An arginine near the C-terminus of maize soluble inorganic pyrophosphatase marks one end of the site studied here, beside a largely hydrophobic helix face. The binder is a 67-residue, three-helix miniprotein. Every structure below is a computer prediction, and every outcome is calculated from the modelled interface rather than measured.

Target: MSEEDKTAASAEQPKRAPKLNERILSSLSRRSVAAHPWHDLEIGPDAPAVFNVVVEITKGSKVKYELDKKTGLIKVDRVLYSSVVYPHNYGFVPRTLCEDNDPMDVLVLMQEPVVPGSFLRARAIGLMPMIDQGEKDDKIIAVCADDPEYRHYNDISELSPHRLQEIKRFFEDYKKNENKEVAVDAFLPATTAREAIQYSMDLYAQYILQSLRQ

Starting binder: MSILEELKEEMEKYSKKISEGSSDYDESVYNFRLLYDLFKHFAKNKKLSDEELKITDEVEELFKKLQ

Co-folded model of the target and the binder:
């Protein structure tokens, strides 16, 4: 015995129109298999000084994970050929765009590894200019704002030279066995990092405007 | 046109679609909120001219209507 009982909801009159709430409204009519962390996560109210980071690659990993721009999932790109591992948690800043059409990359100094797909609050402390196979691929150096050991750092000049050398050598070497060239310049201060993040926010906004007008 | 004006213009388009209850309602709500978040970041981080302050007031009225 089966009866179709399709109730077109004859909704009672609401007291007032529901408040605009992106999450509630999205769940009522349109379902996504997964949130797209590049577009769906806000950058944070204190950007570009403090911002959210979506972690792609765990501190200590030889696996290079990356955002799949089509699905929003964190996918395995490859296992590194190198004998080195990522020295710190690594990911991207949501709602940013760089000239290489990717979101802004961030290395996040903090005590512990975190799982890929997590997000956290970071504070920019510096910028690492980098050329990867002829293309500019600058990285933000940041600290986890909620890590009591790291949250007091405000500028890259406050880190020991050894930490900076470790980061630099990792990025210079991690593609060496893949016959790819990476050049890393001197680290730049937090003020320059914040300017770079702001610029990437500007590019993202223009990208969104262009996309919506098509 | 300034980025603030461009963002407001797009928000007005989606505000209209939301008010009309179009088949693209959920997408329109998503796009409206994204544009609003972008607008707030740009407006917060600069000294606003009198014209830009007026644009900000208009955007807040658009947001208020949809609540």
């Amino acid at each position: 015995m089966s009866e179709e009982d399709k109730t077109a909801a004859s909704a009672e009159q609401p007291k007032r129109a529901p408040k605009l709430n992106e999450r509630i409204l999205s769940s009522l009519s349109r379902r996504s298999v997964a949130a797209h962390p590049w577009h769906d996560l806000e950058i944070g109210p204190d950007a570009p000084a403090v911002f959210n980071v979506v972690v792609e690659i765990t501190k200590g990993s030889k696996v290079k994970y990356e955002l799949d721009k089509k699905t929003g999932l964190i996918k395995v790109d490859r296992v590194l050929y190198s004998s080195v591992v990522y020295p710190h948690n690594y990911g991207f800043v949501p709602r940013t765009l760089c000239e290489d059409n990717d979101p802004m990359d961030v290395l996040v100094l903090m005590q512990e590894p975190v799982v890929p797909g997590s997000f956290l609050r970071a504070r920019a402390i510096g910028l690492m200019p980098m050329i990867d196979q002829g293309e500019k691929d600058d990285k933000i150096i940041a600290v986890c704002a909620d890590d009591p050991e790291y949250r007091h750092y405000n500028d890259i000049s406050e880190l020991s030279p050894h930490r900076l050398q470790e980061i630099k050598r990792f990025f210079e070497d991690y593609k060496k066995n893949e016959n790819k060239e990476v050049a890393v310049d001197a680290f730049l201060p937090a003020t320059t990092a914040r300017e770079a993040i702001q610029y990437s926010m500007d590019l993202y906004a223009q990208y969104i405007l262009q996309s919506l007008r098509q | 046109m300034s980025i603030l004006e461009e963002l407001k213009e797009e928000m007005e388009k989606y505000s209209k679609k939301i008010s009309e209850g179009s088949s693209d309602y959920d997408e329109s709500v998503y796009n409206f909120r994204l544009l609003y978040d972008l607008f707030k970041h740009f407006a917060k981080n600069k000294k606003l001219s009198d014209e830009e302050l007026k644009i900000t007031d208009e955007v807040e009225e658009l947001f208020k209507k949809l609540q």

Each variant is compared with the parent sequence, the best design so far. Residues belong to the binder unless marked as the target's.

## Variant 1: L38A/H41N

Q: On helix 2, L38 rests against target Y204, A205 and I208, and H41 against target M201. What does L38A/H41N do?

A: It ranks better and becomes the parent sequence. The binder shifts: A38 keeps only target A205, N41 adds a backbone hydrogen bond to target Q198, and K46 forms a salt bridge with target D202. New polar contacts may outweigh the lost packing, though neither change is tested alone.

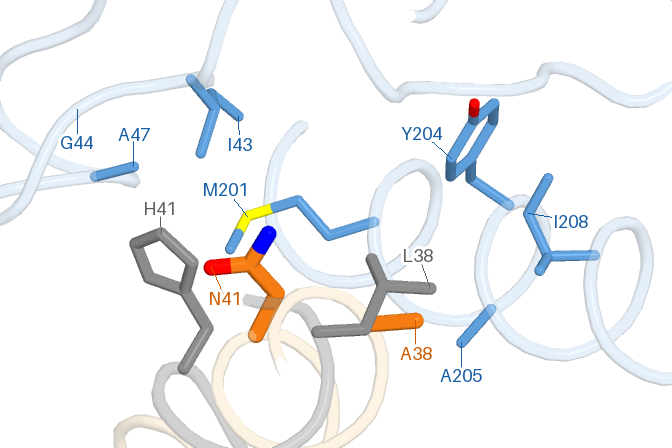
L38A/H41N near target M201, Y204, A205 and I208, with old side chains gray, new ones orange and target residues blue. Only one of the repeated predictions is pictured each time, with dashes for its possible hydrogen bonds; only those that persist from model to model count as bonds in the text.

## Variant 2: E9Q

Q: E9, on helix 1, only grazes target R213. Does removing its charge with E9Q matter?

A: The ranking holds steady and the parent sequence stays. Q9 is just as peripheral, so there is probably little to lose.

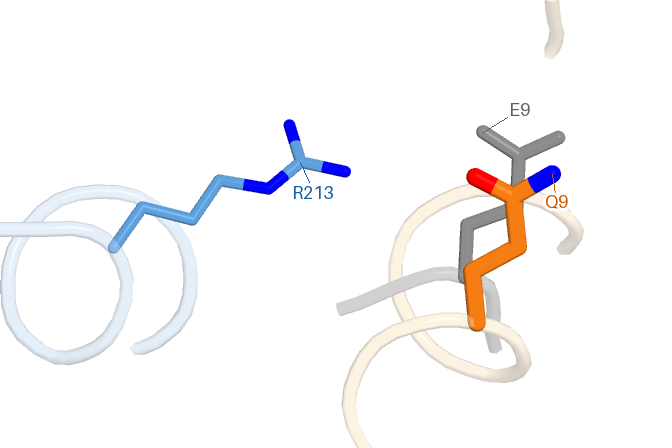
E9Q beside target R213.

## Variant 3: S19L

Q: S19, on helix 1, has no lasting target contact. How does S19L fare?

A: It comes out about level and is not kept. Leucine finds no partner either.

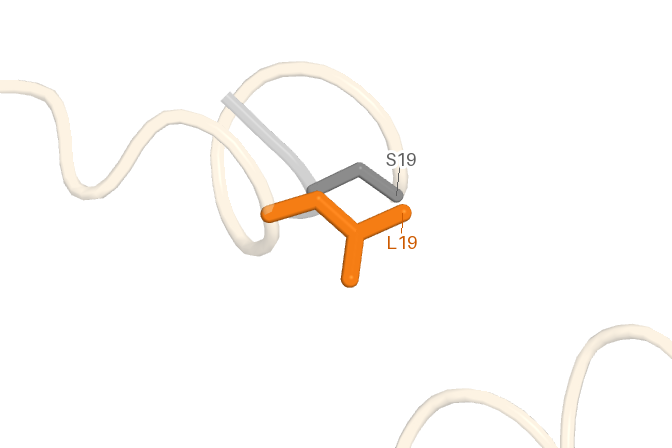
S19L, with no target residue close enough to draw.

## Variant 4: E10G/K44T/L66F

Q: E10 touches target L209 and pairs with target R213, K44 hydrogen-bonds to the target backbone at P45 and A47, and L66 on helix 3 has no steady contact. What follows from E10G/K44T/L66F?

A: The variant ranks far worse and is dropped. The binder moves, G10 and F66 hold nothing, and T44 only brushes the target. Losing polar anchors on both helices is a plausible cause, and glycine may also destabilize helix 1.

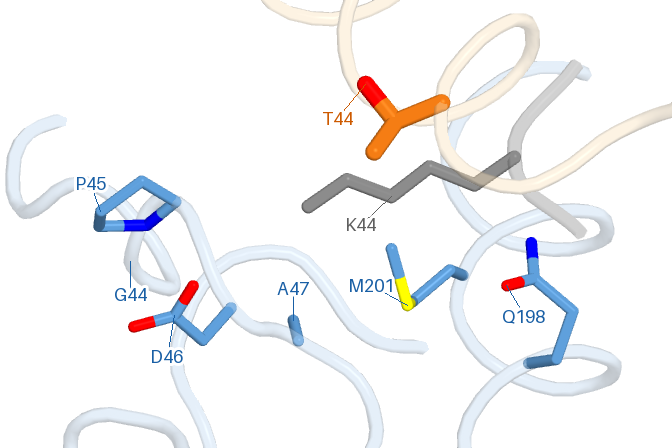
K44T near target P45, A47 and Q198.

## Variant 5: E6Q

Q: E6, on helix 1, lies against target L209 and forms a salt bridge with target R213. What about E6Q?

A: A near tie leaves the parent sequence in place. Q6 keeps the packing and hydrogen-bonds to target R213, while E9 picks up a salt bridge that may compensate.

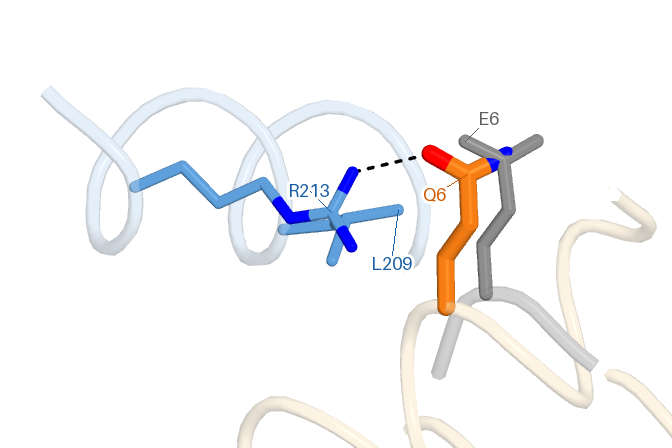
E6Q beside target L209 and R213.

## Variant 6: K46H

Q: K46, in the loop after helix 2, pairs its charge with target D202. What does K46H do?

A: It ranks about the same and is set aside. In a shifted pose, H46 hydrogen-bonds to that aspartate, apparently an adequate substitute.

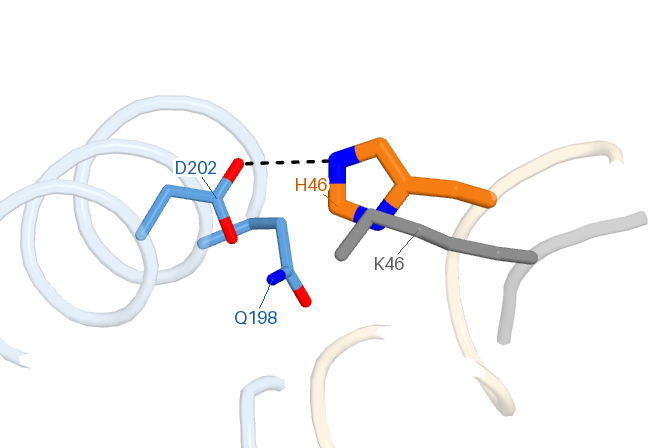
K46H near target Q198 and D202.

## Variant 7: N45Q

Q: N45, ending helix 2, lightly touches target A47, P48 and Q198. What happens when N45Q lengthens it?

A: It comes out far behind in the prediction and is discarded. Q45 engages all those residues more closely, but L7 loses target L209, F42 loses target A205, and N41 loses its bond to target Q198. The longer side chain may gain locally at the expense of the overall fit.

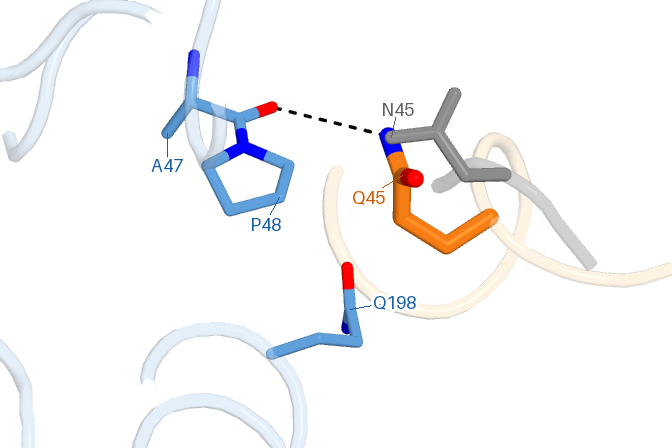
N45Q among target A47, P48 and Q198.

## Variant 8: S2T/F42Y/T56Y

Q: F42, on helix 2, meets target D202 and A205, while S2 and T56 lie off the interface. How does S2T/F42Y/T56Y compare?

A: The ranking hardly moves, and nothing is kept. Y42 has the same partners, suggesting room for its hydroxyl. T2 and Y56 remain unengaged.

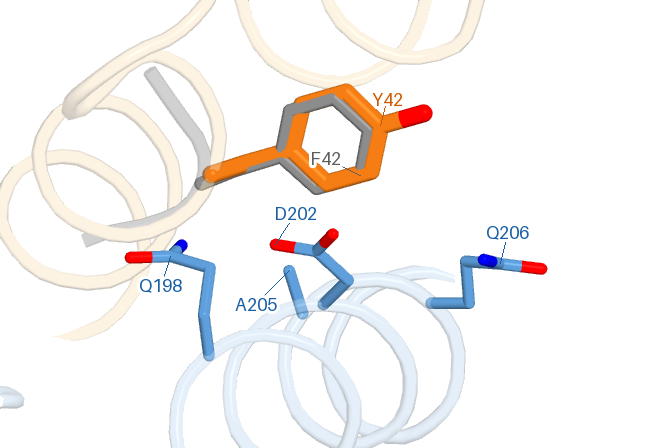
F42Y near target D202 and A205.

## Variant 9: Q67Y

Q: The terminal Q67 has no regular target partner. Does Q67Y alter anything?

A: This variant ranks about level, so the parent sequence stands. Y67 also makes no lasting contact.

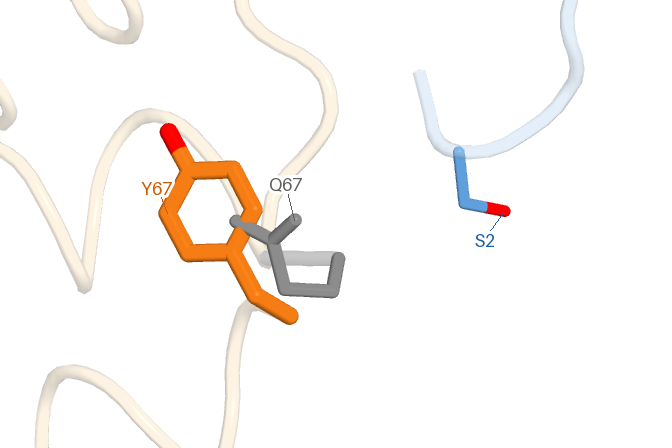
Q67Y near target S2.

## Variant 10: A38L/K46H/I55A

Q: A38 touches target A205, K46 pairs with target D202, and I55 on helix 3 lies off the interface. What comes of A38L/K46H/I55A?

A: It comes out ahead in the prediction, and all three changes carry forward. The binder resettles with L38 against target Y204 and I208, while H46 touches target Q198 and hydrogen-bonds to target D202. Leucine may cover the hydrophobic face more fully, but alanine won as part of variant 1, so context probably matters.

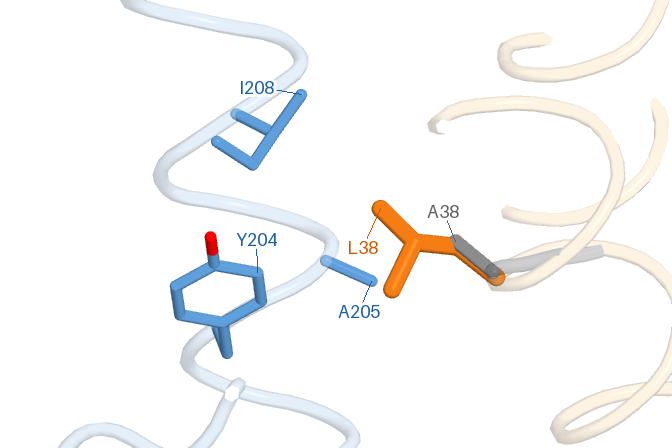
A38L near target Y204, A205 and I208, with the old binder laid onto the new pose.

## Variant 11: N41I

Q: N41 now simply rests on target M201. What does N41I do?

A: It ranks better and joins the parent sequence. I41 keeps target M201 and also reaches target P45. A nonpolar side chain likely suits the space between methionine and proline better than an amide does.

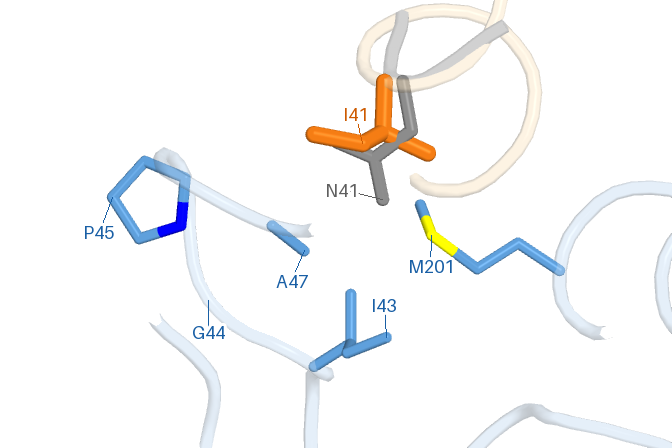
N41I near target P45 and M201.

## Variant 12: E6M/S15A/L38A

Q: E6 contacts target L209 and R213, S15 on helix 1 has no steady partner, and L38 covers target Y204 and I208. How does E6M/S15A/L38A fare?

A: It falls slightly behind and is not kept. The pose moves, M6 retains only target L209, and A38 touches target A205 and I208. The lost salt bridge, the smaller side chain at 38, or both could be responsible.

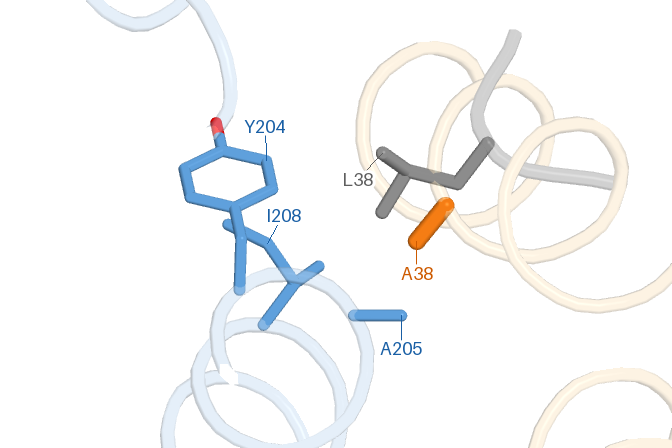
L38A near target Y204, A205 and I208.

## Variant 13: I3F

Q: I3, at the start of helix 1, leans on target Q206. What is the effect of I3F?

A: The variant ranks slightly better and becomes the parent sequence. F3 spans target A205, Q206 and L209. Its ring probably covers more surface, though the binder shifts and trades contacts elsewhere.

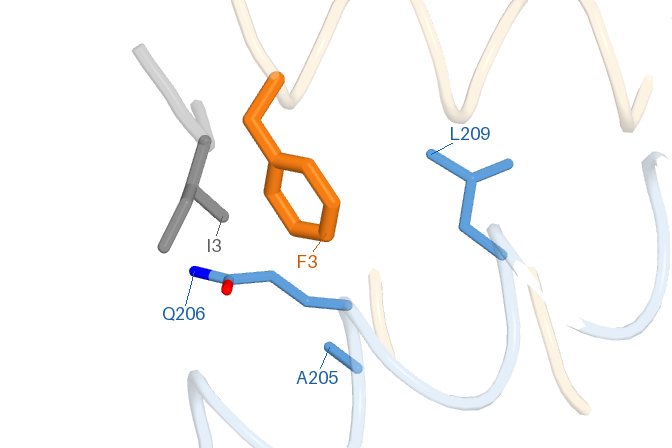
I3F beside target A205, Q206 and L209.

## Variant 14: H46Y

Q: H46 touches target Q198 and hydrogen-bonds to target D202. What happens with H46Y?

A: It ranks worse, so histidine stays. Y46 keeps both interactions, while N45 stops packing against target Q198. The larger ring may crowd its neighbor, but the contacts give no firm explanation.

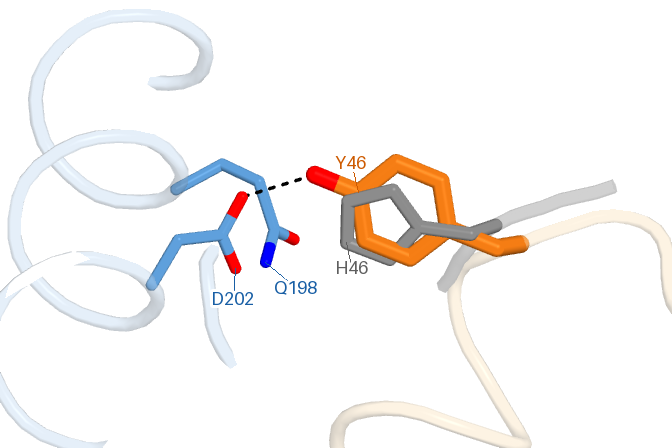
H46Y near target Q198 and D202.

## Variant 15: V29L

Q: V29, on helix 2, sits against target L20 and I24. Does V29L make a difference?

A: The two rank much alike, and valine stays. L29 loses those contacts, suggesting they contribute little.

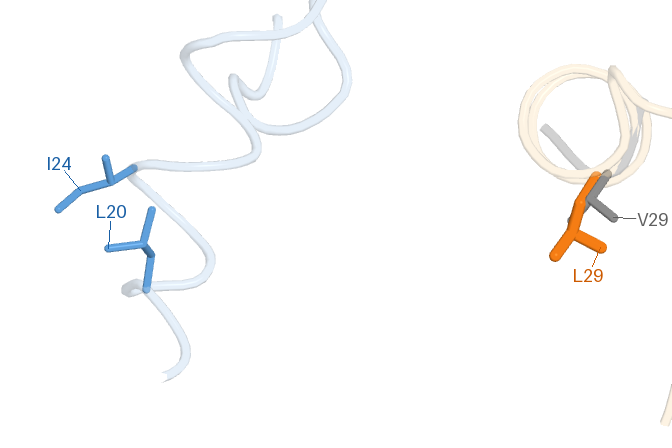
V29L near target L20 and I24.

## Variant 16: Y30E

Q: Y30, on helix 2, hydrogen-bonds to target D40. How does Y30E compare?

A: It comes out roughly even and is not adopted. E30 merely skims target S32 as the binder shifts. New contacts from K13 and Y14 to the target's N-terminus may offset the loss.

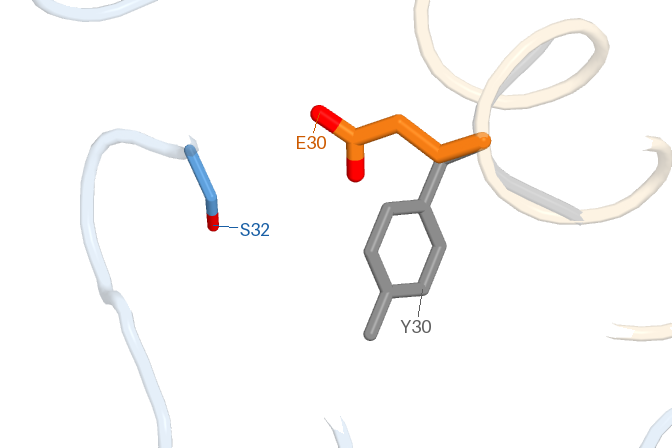
Y30E near target S32, with the old binder laid onto the new pose.

## Variant 17: L38A/I41N/F63W

Q: L38 covers target Y204, A205 and I208, I41 bridges target P45 and M201, and F63 on helix 3 lies off the interface. What does L38A/I41N/F63W do?

A: It ranks worse and is dropped. A38 keeps only target A205, N41 only target M201, and W63 gains no partner. Thinner hydrophobic packing is the likely cost, consistent with variant 11.

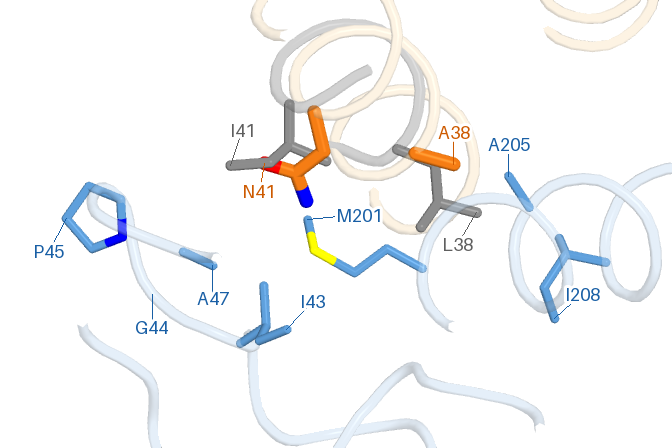
L38A/I41N near target P45, M201, A205 and I208.

## What this target wants

The best design is variant 13, which carries I3F/H41I/K46H/I55A relative to the start. It ranks far better than the starting binder, and its interface is confidently predicted.

Final binder: MSFLEELKEEMEKYSKKISEGSSDYDESVYNFRLLYDLFKIFAKNHKLSDEELKATDEVEELFKKLQ

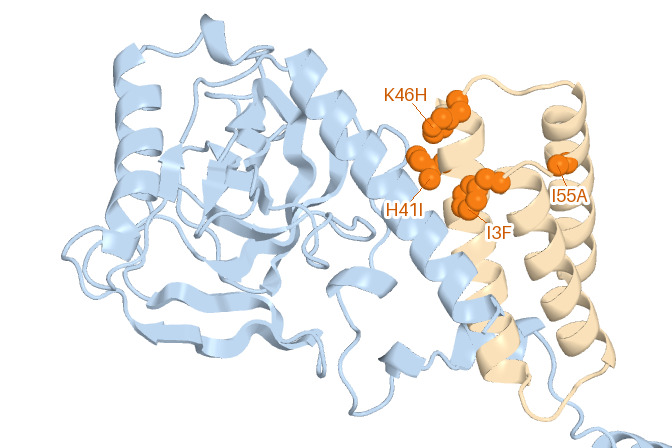
The final complex, with the target pale blue, the binder pale orange and side chains that differ from the start as orange spheres.

The predictions favor hydrophobic cover along the target helix from M201 to L212. Isoleucine at binder position 41 and, more modestly, phenylalanine at 3 are supported by single changes. L7, L34, L35 and L38 complete that surface, though the evidence for L38 comes from combined changes and the others are untested.

Around this patch, the favored design places polar partners: E6, E9 and E10 at target R213, K44 and N45 at the target's P45–A47 loop, and H46 at target D202, where lysine does about as well. Neutralizing E6 or E9 alone is tolerated in an earlier parent sequence.

The predictions argue against glutamine at 45, tyrosine at 46, and combinations that remove E10 with K44 or L38 with I41. Extra bulk at positions off the interface, such as 19 and 67, brings no predicted gain.